# A Minibinder at the Strand Edge of a Thioesterase

A tyrosine stands at one end of an accessible strand in the target, a thioesterase, where that strand meets a neighbouring helix and loops. A 70-residue minibinder is modelled across this surface. All structures and binding outcomes described here come from computation, not measurement.

Target sequence: MGENTKKSIFHPTITEELYDDNNHLGIESIVFLYRLAINYLWEKLGFPLKLLQEKEGLTRMTLESHIQYLGEVTTGKDIRIESSFARIGNSSYDLSQGIYDGNDALLGTHYQTALFLDNESKKPTPIPRDIREKMEQFLTTNMREKVCAL

Starting binder sequence: MGYKLPYGFYLKSVSVKVEDGEMKLKMEVVDKNGKEYELEASKPKTDDDVFDFIFKPLKNIPPELLKLLQ

Structure prediction before any mutation:
């Protein structure tokens, strides 16, 4: 197991209201699914937003999001959303997501930069060590960070 | 490639960020001939997460705006 860098794999249940009139997931529904997959990851780590606020006095805030639409999701198509951290900084982090169909075709990507803040002051705060250690289990781009620095 | 929009356009990408006190959204759109366009929107920064800023423009891409790109 060692330093196994994992991806969070989320299999959403697609309800009828998420489809548009053309039997495809709506453009905004794709964004909503990325959000659900992010929430799923943080629940797996033990730090859903409510718990983070109540027990740590912290919150998270997205600073940037970049979404690519590479293919449509049609009715009845099985999809999964894979999520991982691409970078873990002192107070900030990058999260990377991909939507895949049942044939492993990449339908879209999402990359975001977010920040840990003190919930009262809204100032950036260092990521607590116990949270950082859990995030590191899902950091898939340690080699990528080294490559990007070159 | 991309996500189909009215009038033969495709949505290629969306980005949103906080910059210089503003929440800025950019969308890359491609027409049926492969010509690329960039659509932009912004508003003053609020305490809201920028991820929420994506939803409104995506729900309401006006057909008239797409016609103007033609």
């Amino acid at each position: 197991m060692g330093e196994n860098t994992k991806k969070s794999i989320f299999h959403p249940t697609i309800t009828e209201e998420l489809y548009d009139d053309n039997n495809h997931l709506g453009i905004e529904s794709i964004v909503f699914l990325y959000r659900l997959a992010i929430n799923y990851l943080w629940e797996k780590l033990g730090f859903p937003l409510k718990l983070l606020q109540e027990k740590e006095g912290l919150t998270r805030m997205t600073l940037e999001s970049h979404i690519q639409y590479l293919g449509e999701v049609t009715t009845g198509k099985d999809i999964r959303i894979e999520s991982s951290f691409a970078r873990i900084g002192n107070s900030s982090y990058d999260l990377s997501q991909g939507i895949y169909d049942g044939n492993d075709a990449l339908l879209g990507t999402h990359y975001q930069t977010a920040l840990f803040l003190d919930n009262e002051s809204k100032k950036p705060t260092p990521i607590p060590r116990d949270i950082r250690e859990k995030m590191e289990q899902f950091l898939t781009t340690n080699m990528r960070e080294k490559v990007c620095a070159l | 490639m991309g996500y189909k929009l009215p009038y033969g356009f495709y949505l290629k990408s969306v980005s949103v960020k906080v910059e210089d006190g503003e929440m800025k959204l950019k969308m890359e759109v491609v027409d049926k001939n492969g010509k690329e366009y960039e659509l932009e929107a912004s508003k003053p920064k609020t305490d809201d997460d920028v991820f929420d800023f994506i939803f409104k423009p995506l729900k309401n891409i006006p057909p008239e705006l797409l016609k103007l790109l033609q």

The binder's second strand pairs, backbone to backbone, with target Leu63, Ser65, Ile67 and Tyr69. Binder Tyr3, on the first strand, settles beside that tyrosine, while the binder's helix covers the target helix running through Ile27, Val31 and Arg35. Every change is made in the binder, and each mutant is compared with its parent, the best design so far.

## The first strand and the loop before the helix

With Gly2 to Ile and Tyr3 to Lys in place, the target is predicted to be engaged less well than by the parent. Lys3 keeps the hydrogen bond to the target's Leu25 backbone and forms a salt bridge with its Glu72, but loses packing against its Ile30 and Gly71. Charge may be a poor substitute for the ring, although Ile2 could also contribute.

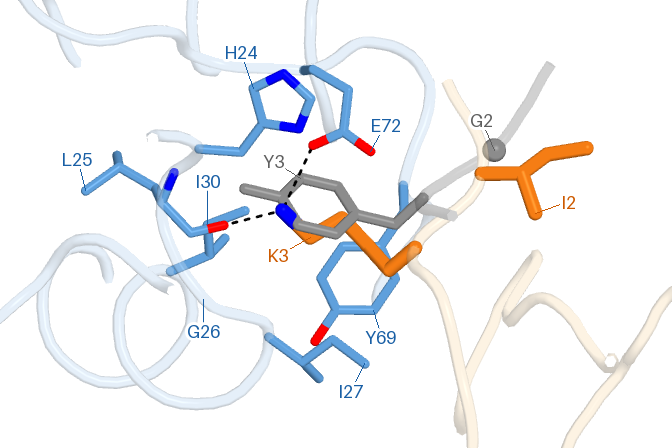
Tyr3 to Lys and Gly2 to Ile, with old side chains gray, new ones orange, and target residues, including Leu25, Tyr69 and Glu72, blue. In every panel, a dashed line is a polar contact in that particular model; the text follows the consensus of the predictions, so the two can differ.

The next mutant carries Met1 to Phe and Asp49 to Asn, and its computed binding is weaker than the parent's. Position 1 only grazes the target in either form. In the binder's loop, Asp49 hydrogen-bonds to both the backbone and side chain of target Thr62, whereas Asn49 does neither, which suggests that the carboxylate matters.

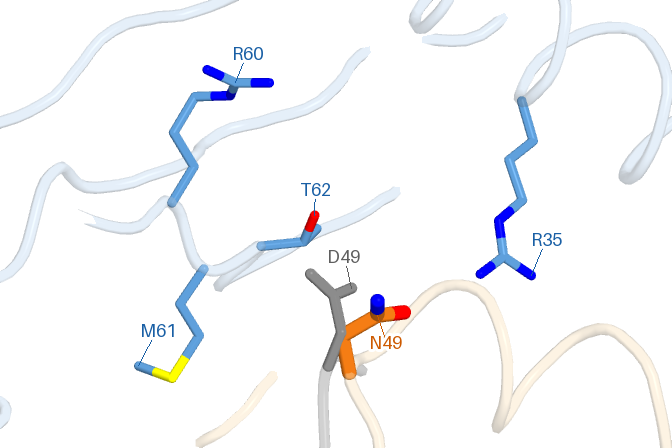
Asp49 to Asn beside target Arg35 and Thr62.

## The helix face and the paired strand

With Val50 to Ser and Phe55 to Tyr, the binder is expected to hold the target far less avidly. No reliable placement emerges. In the parent, Val50 rests against target Thr62 and Leu63, and Phe55 against target Glu28, Val31 and Phe32, so the new hydroxyls may be costly to bury.

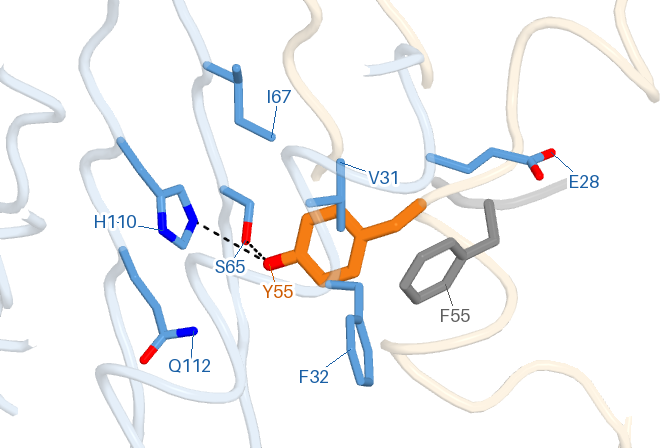
Phe55 to Tyr beside target Glu28, Val31 and Phe32.

Predicted affinity for the combination of Leu11 to Lys, Lys12 to Asn, Val50 to Phe and Leu58 to Val shows a steep decline. The complex cannot be modelled with confidence. Both replaced leucines cover target Ile27 in the parent, making lost hydrophobic cover one possible cause.

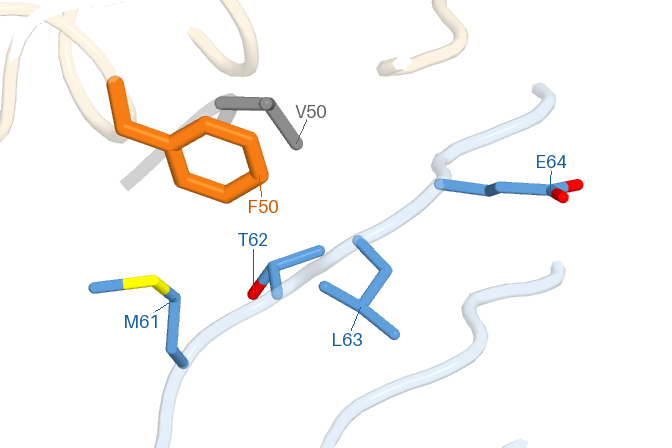
Val50 to Phe, laid onto the parent's pose near target Thr62 and Leu63.

After Tyr3 to Lys, Ser13 to Asp, Asp49 to Met and Phe51 to Trp, modelled binding moves sharply downward. Lys3 pairs with target Asp20 and Glu72, Asp13 hydrogen-bonds to target His66, and Trp51 reaches target Ile38. These gains apparently fail to offset the losses, which include the Tyr3 ring and the loop's bonds to target Thr62.

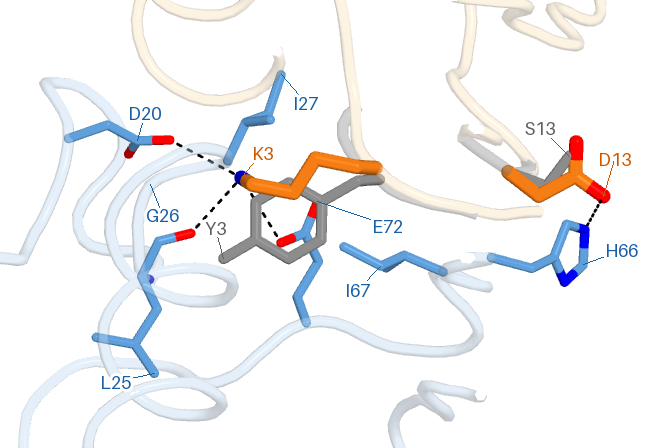
Tyr3 to Lys and Ser13 to Asp with target Asp20, His66 and Glu72.

Once Lys17 to Arg and Phe51 to Val are in place, predicted engagement is poorer than the parent's. Arg17 lies against target Glu64 as lysine does. Phe51, however, spans target Val31, Arg35, Ser65 and His110, of which valine retains only Val31, so it is probably too short for this position.

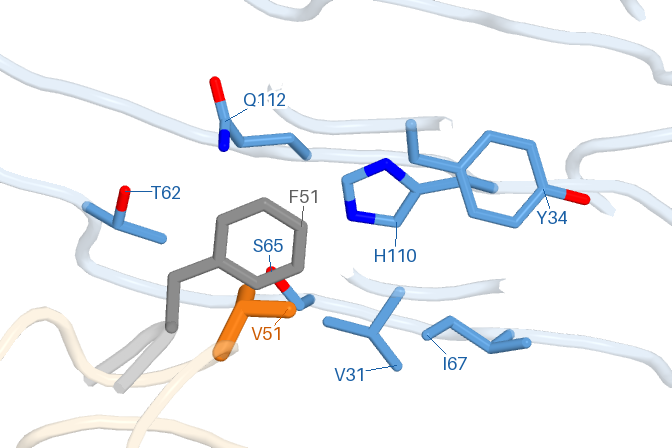
Phe51 to Val among target Val31, Ser65 and His110.

For the mutant combining Phe51 to Tyr, Ile54 to Thr, Phe55 to His and Leu58 to Ile, computed binding is much weaker. Its position on the target is uncertain. The parent's residues 51, 54 and 55 all meet target Val31, and more polar replacements plausibly suit that hydrocarbon side chain poorly.

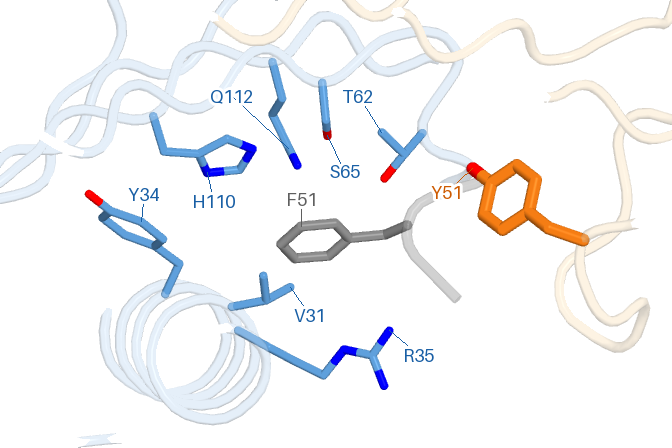
Phe51 to Tyr, overlaid on the parent's pose near target Val31, Arg35 and His110.

With Ser15 to Asp, Val16 to Ala, Val50 to Leu and Phe51 to Leu, the binder is predicted to bind more avidly, and this mutant becomes the parent. On the strand, Asp15 adds a hydrogen bond to target His66, and Ala16 preserves backbone pairing with target Ser65. On the helix, Leu50 meets target Thr62 and Glu64, while Leu51 keeps the reach to target Arg35 and His110 that valine lacks. Binder Asp49 trades part of its hold on target Thr62 for a salt bridge with target Arg35. No single change can be credited.

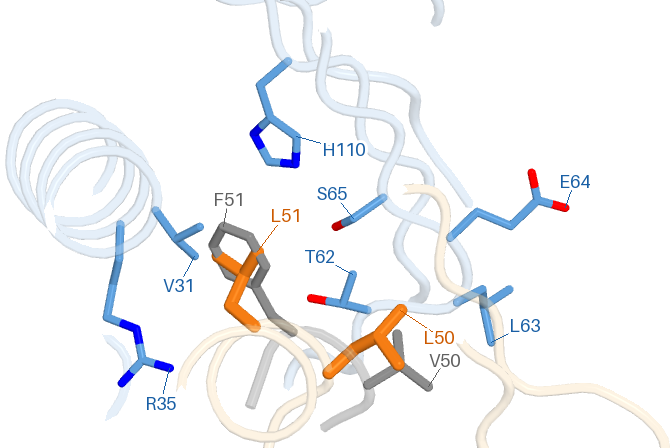
Phe51 to Leu and Val50 to Leu with target Val31, Arg35, Thr62 and Glu64.

## The aromatic corner and the strand edge

The affinity prediction for Tyr3 to His with Ile54 to Phe is a decline from the new parent. The smaller His3 still touches target Ile27 and Tyr69 but loses the hydrogen bond to target Leu25. Phe54 shifts from target Val31 to Ser65, so either site could be responsible.

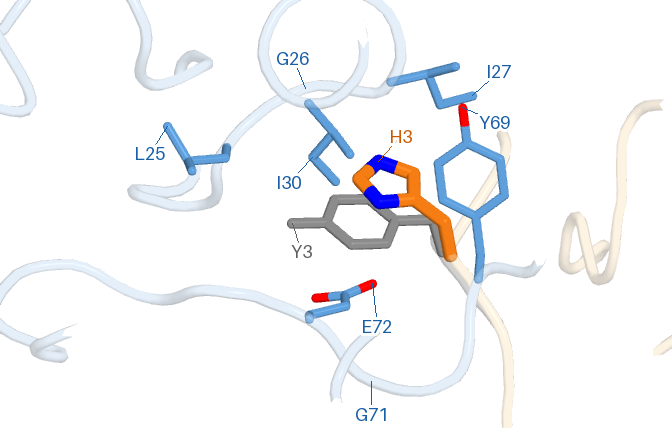
Tyr3 to His beside target Leu25, Ile27 and Tyr69.

Following Ser13 to Val, Ala16 to Gln, Lys17 to Gln and Lys59 to Ala, modelled binding falls a long way, and no dependable structure results. Glutamine may crowd the pairing at target Ser65, and Ala59 removes a lysine that lies against target Glu28, but both explanations are conjecture.

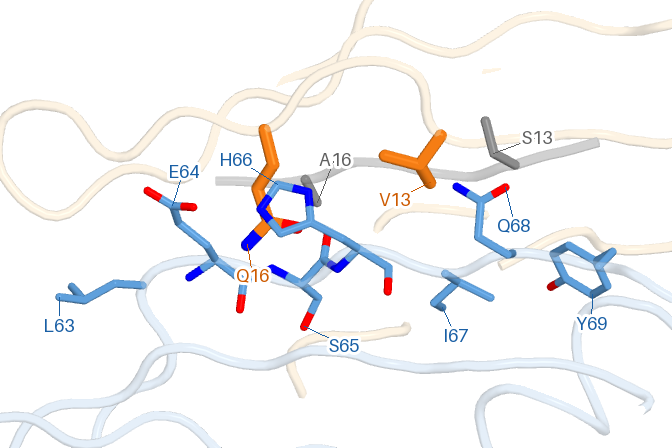
Ser13 to Val and Ala16 to Gln, laid onto the parent's pose along target Ser65 and Gln68.

With Asp15 to Tyr and Ala16 to Glu in place, the target is predicted to be engaged far less well. Tyr15 hydrogen-bonds to target Glu64 instead of His66, and Glu16 keeps its backbone pairing. Elsewhere, binder Asp49, Leu51 and Leu58 lose contacts, suggesting that the larger strand residues disturb the seating of the helix.

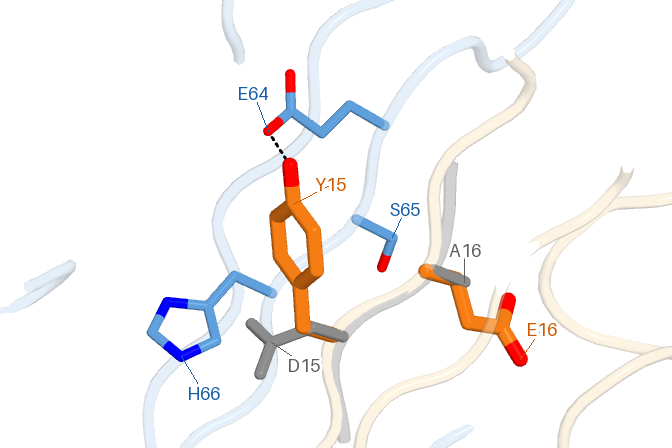
Asp15 to Tyr and Ala16 to Glu opposite target Glu64, Ser65 and His66.

The mutant bearing Ala16 to Val, Lys17 to Ala, Asp52 to Glu and Ile61 to Val has much weaker computed binding. Strand pairing survives, but Glu52 loses the salt bridge to target Arg35, and Val61 no longer reaches target Ile27. Side-chain length may therefore matter even where chemistry is conserved.

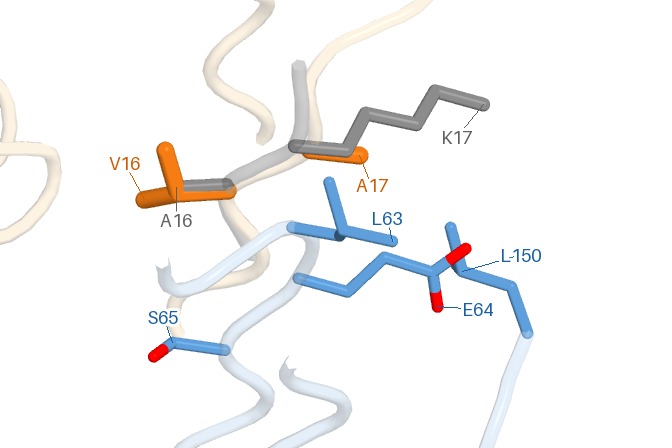
Ala16 to Val and Lys17 to Ala opposite target Leu63, Glu64 and Ser65.

With Leu5 to Glu and Val14 to Phe, the binder is expected to bind far less avidly. Its docking is unresolved, leaving only the parent as a guide. There, Leu5 lies near the hydrophobic target Ile27, an awkward neighbour for an acid, and Val14 pairs with target Ile67, where a ring may not fit.

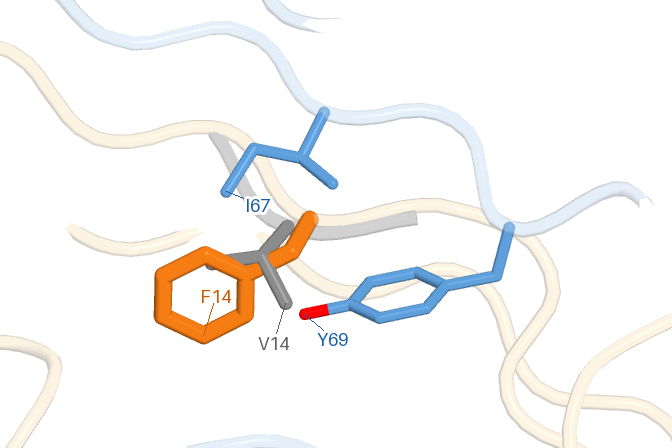
Val14 to Phe beside target Ile67 and Tyr69.

## The charged residues and the interface margins

Predicted affinity with Tyr3 to Phe, Asp15 to Ser, Leu51 to Arg and Ile54 to Leu shows a large decline. Lacking the hydroxyl, Phe3 loses the hydrogen bond to target Leu25. Arg51 brings positive charge against target Arg35, whose salt bridge with binder Asp49 disappears. Both are plausible penalties, though Leu54 also leaves target Val31.

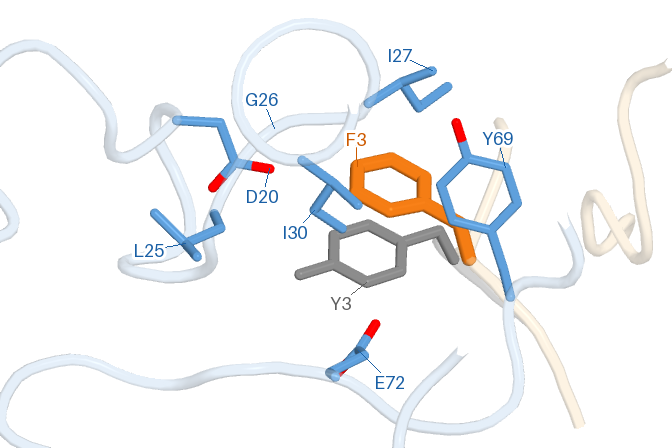
Tyr3 to Phe among target Leu25, Ile27 and Tyr69.

After Tyr3 to Arg and Asp52 to Asn, modelled binding moves downward. Arg3 forms salt bridges with target Asp20 and Glu72 but gives up packing on target Gly71. Neutral Asn52 keeps only a hydrogen bond to target Arg35. As with lysine at position 3, the new charge pairs appear insufficient to cover the losses.

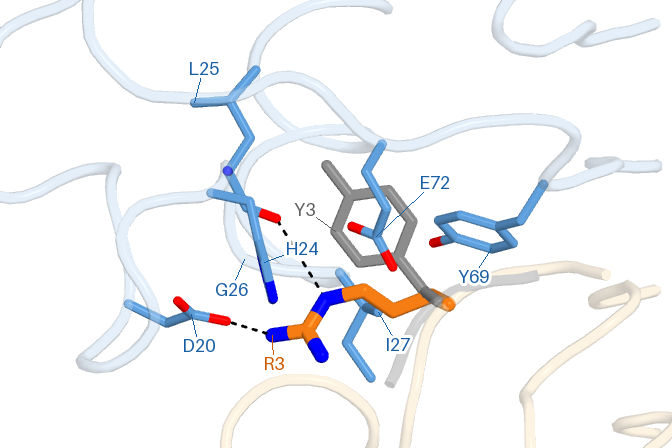
Tyr3 to Arg with target Asp20, Tyr69 and Glu72.

With Val18 to Ile and Phe55 to Ile in place, the target is predicted to be engaged better, and both changes are carried forward. Ile18 retains its backbone bond to target Leu63 and adds packing against target Met61. In the parent, Phe55 rests only on target Glu28, whereas Ile55 also meets target Val31 and Phe32. Improved hydrophobic fit at either site could explain the gain.

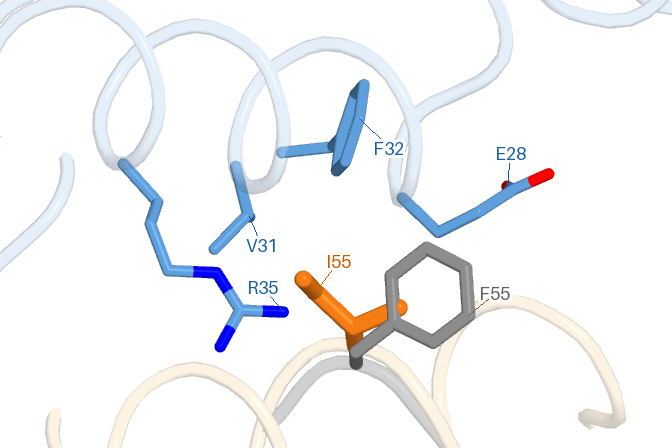
Phe55 to Ile against target Glu28, Val31 and Phe32.

The next mutant carries Lys4 to Glu and Pro62 to Glu, and its computed binding is far stronger, making it the parent. The contacts do not explain so large a gain. Glu4 keeps a backbone hydrogen bond to target Glu72 despite their like charges, and binder Glu62 makes no lasting contact. Binder Ile61 does gain packing on target Ile27, so removing the adjacent proline may help the helix.

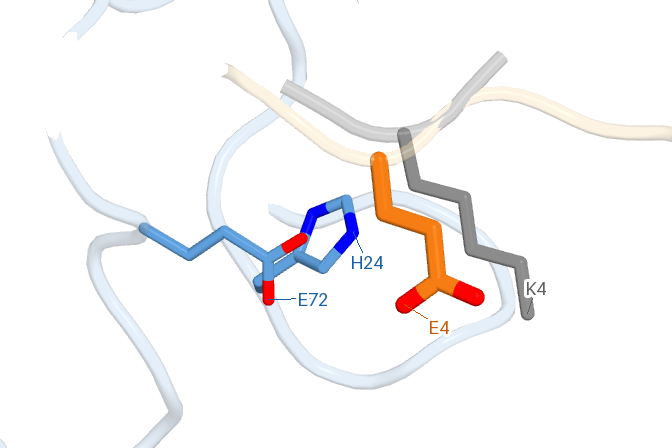
Lys4 to Glu near target His24 and Glu72.

With Tyr3 to His, Leu11 to Lys, Val14 to Ala and Asp52 to Ser, the binder is expected to hold far less avidly. No trustworthy complex is obtained. In the parent, Tyr3 and Leu11 both cover target Ile27 and Tyr69, and Asp52 pairs with target Arg35, so several anchors are probably weakened together.

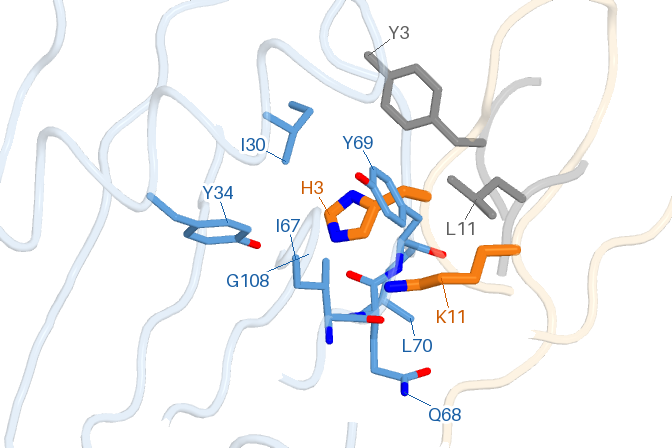
Tyr3 to His and Leu11 to Lys, overlaid on the parent's pose near target Ile30 and Tyr69.

## The interface as a whole

The best design combines Lys4 to Glu, Ser15 to Asp, Val16 to Ala, Val18 to Ile, Val50 to Leu, Phe51 to Leu, Phe55 to Ile and Pro62 to Glu. Its interface is confidently modelled, and its predicted binding is far better than that of the starting design.

Final binder sequence: MGYELPYGFYLKSVDAKIEDGEMKLKMEVVDKNGKEYELEASKPKTDDDLLDFIIKPLKNIEPELLKLLQ

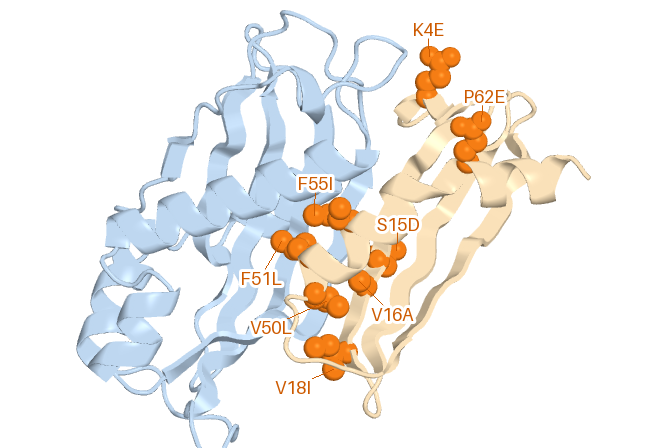
The final complex, with the target pale blue, the binder pale orange, and side chains that differ from the start as orange spheres.

Because every mutant combines changes, preferences at single positions remain inferences. The predictions favor a binder strand, from residue 12 to 18, paired with the target's edge. It carries Asp15 for target His66, a small residue at 16, and Ile18 for target Met61. At one end, they favor Tyr3, whose ring packs on target Ile27 and Tyr69 alongside binder Leu11, and whose hydroxyl can bond to the target backbone.

On the helix, the predictions favor leucine or isoleucine at 50, 51, 54, 55, 58 and 61, covering target Thr62, Val31, Phe32 and Ile27. Aspartates at 49 and 52 supply polar anchors to target Thr62 and Arg35. The glutamates at binder positions 4 and 62 are favored as a pair, for reasons that remain unclear. The predictions argue against replacing Tyr3 or either anchoring aspartate, placing large side chains at 14 or 16, and making the helix's hydrophobic face polar, particularly with positive charge beside target Arg35.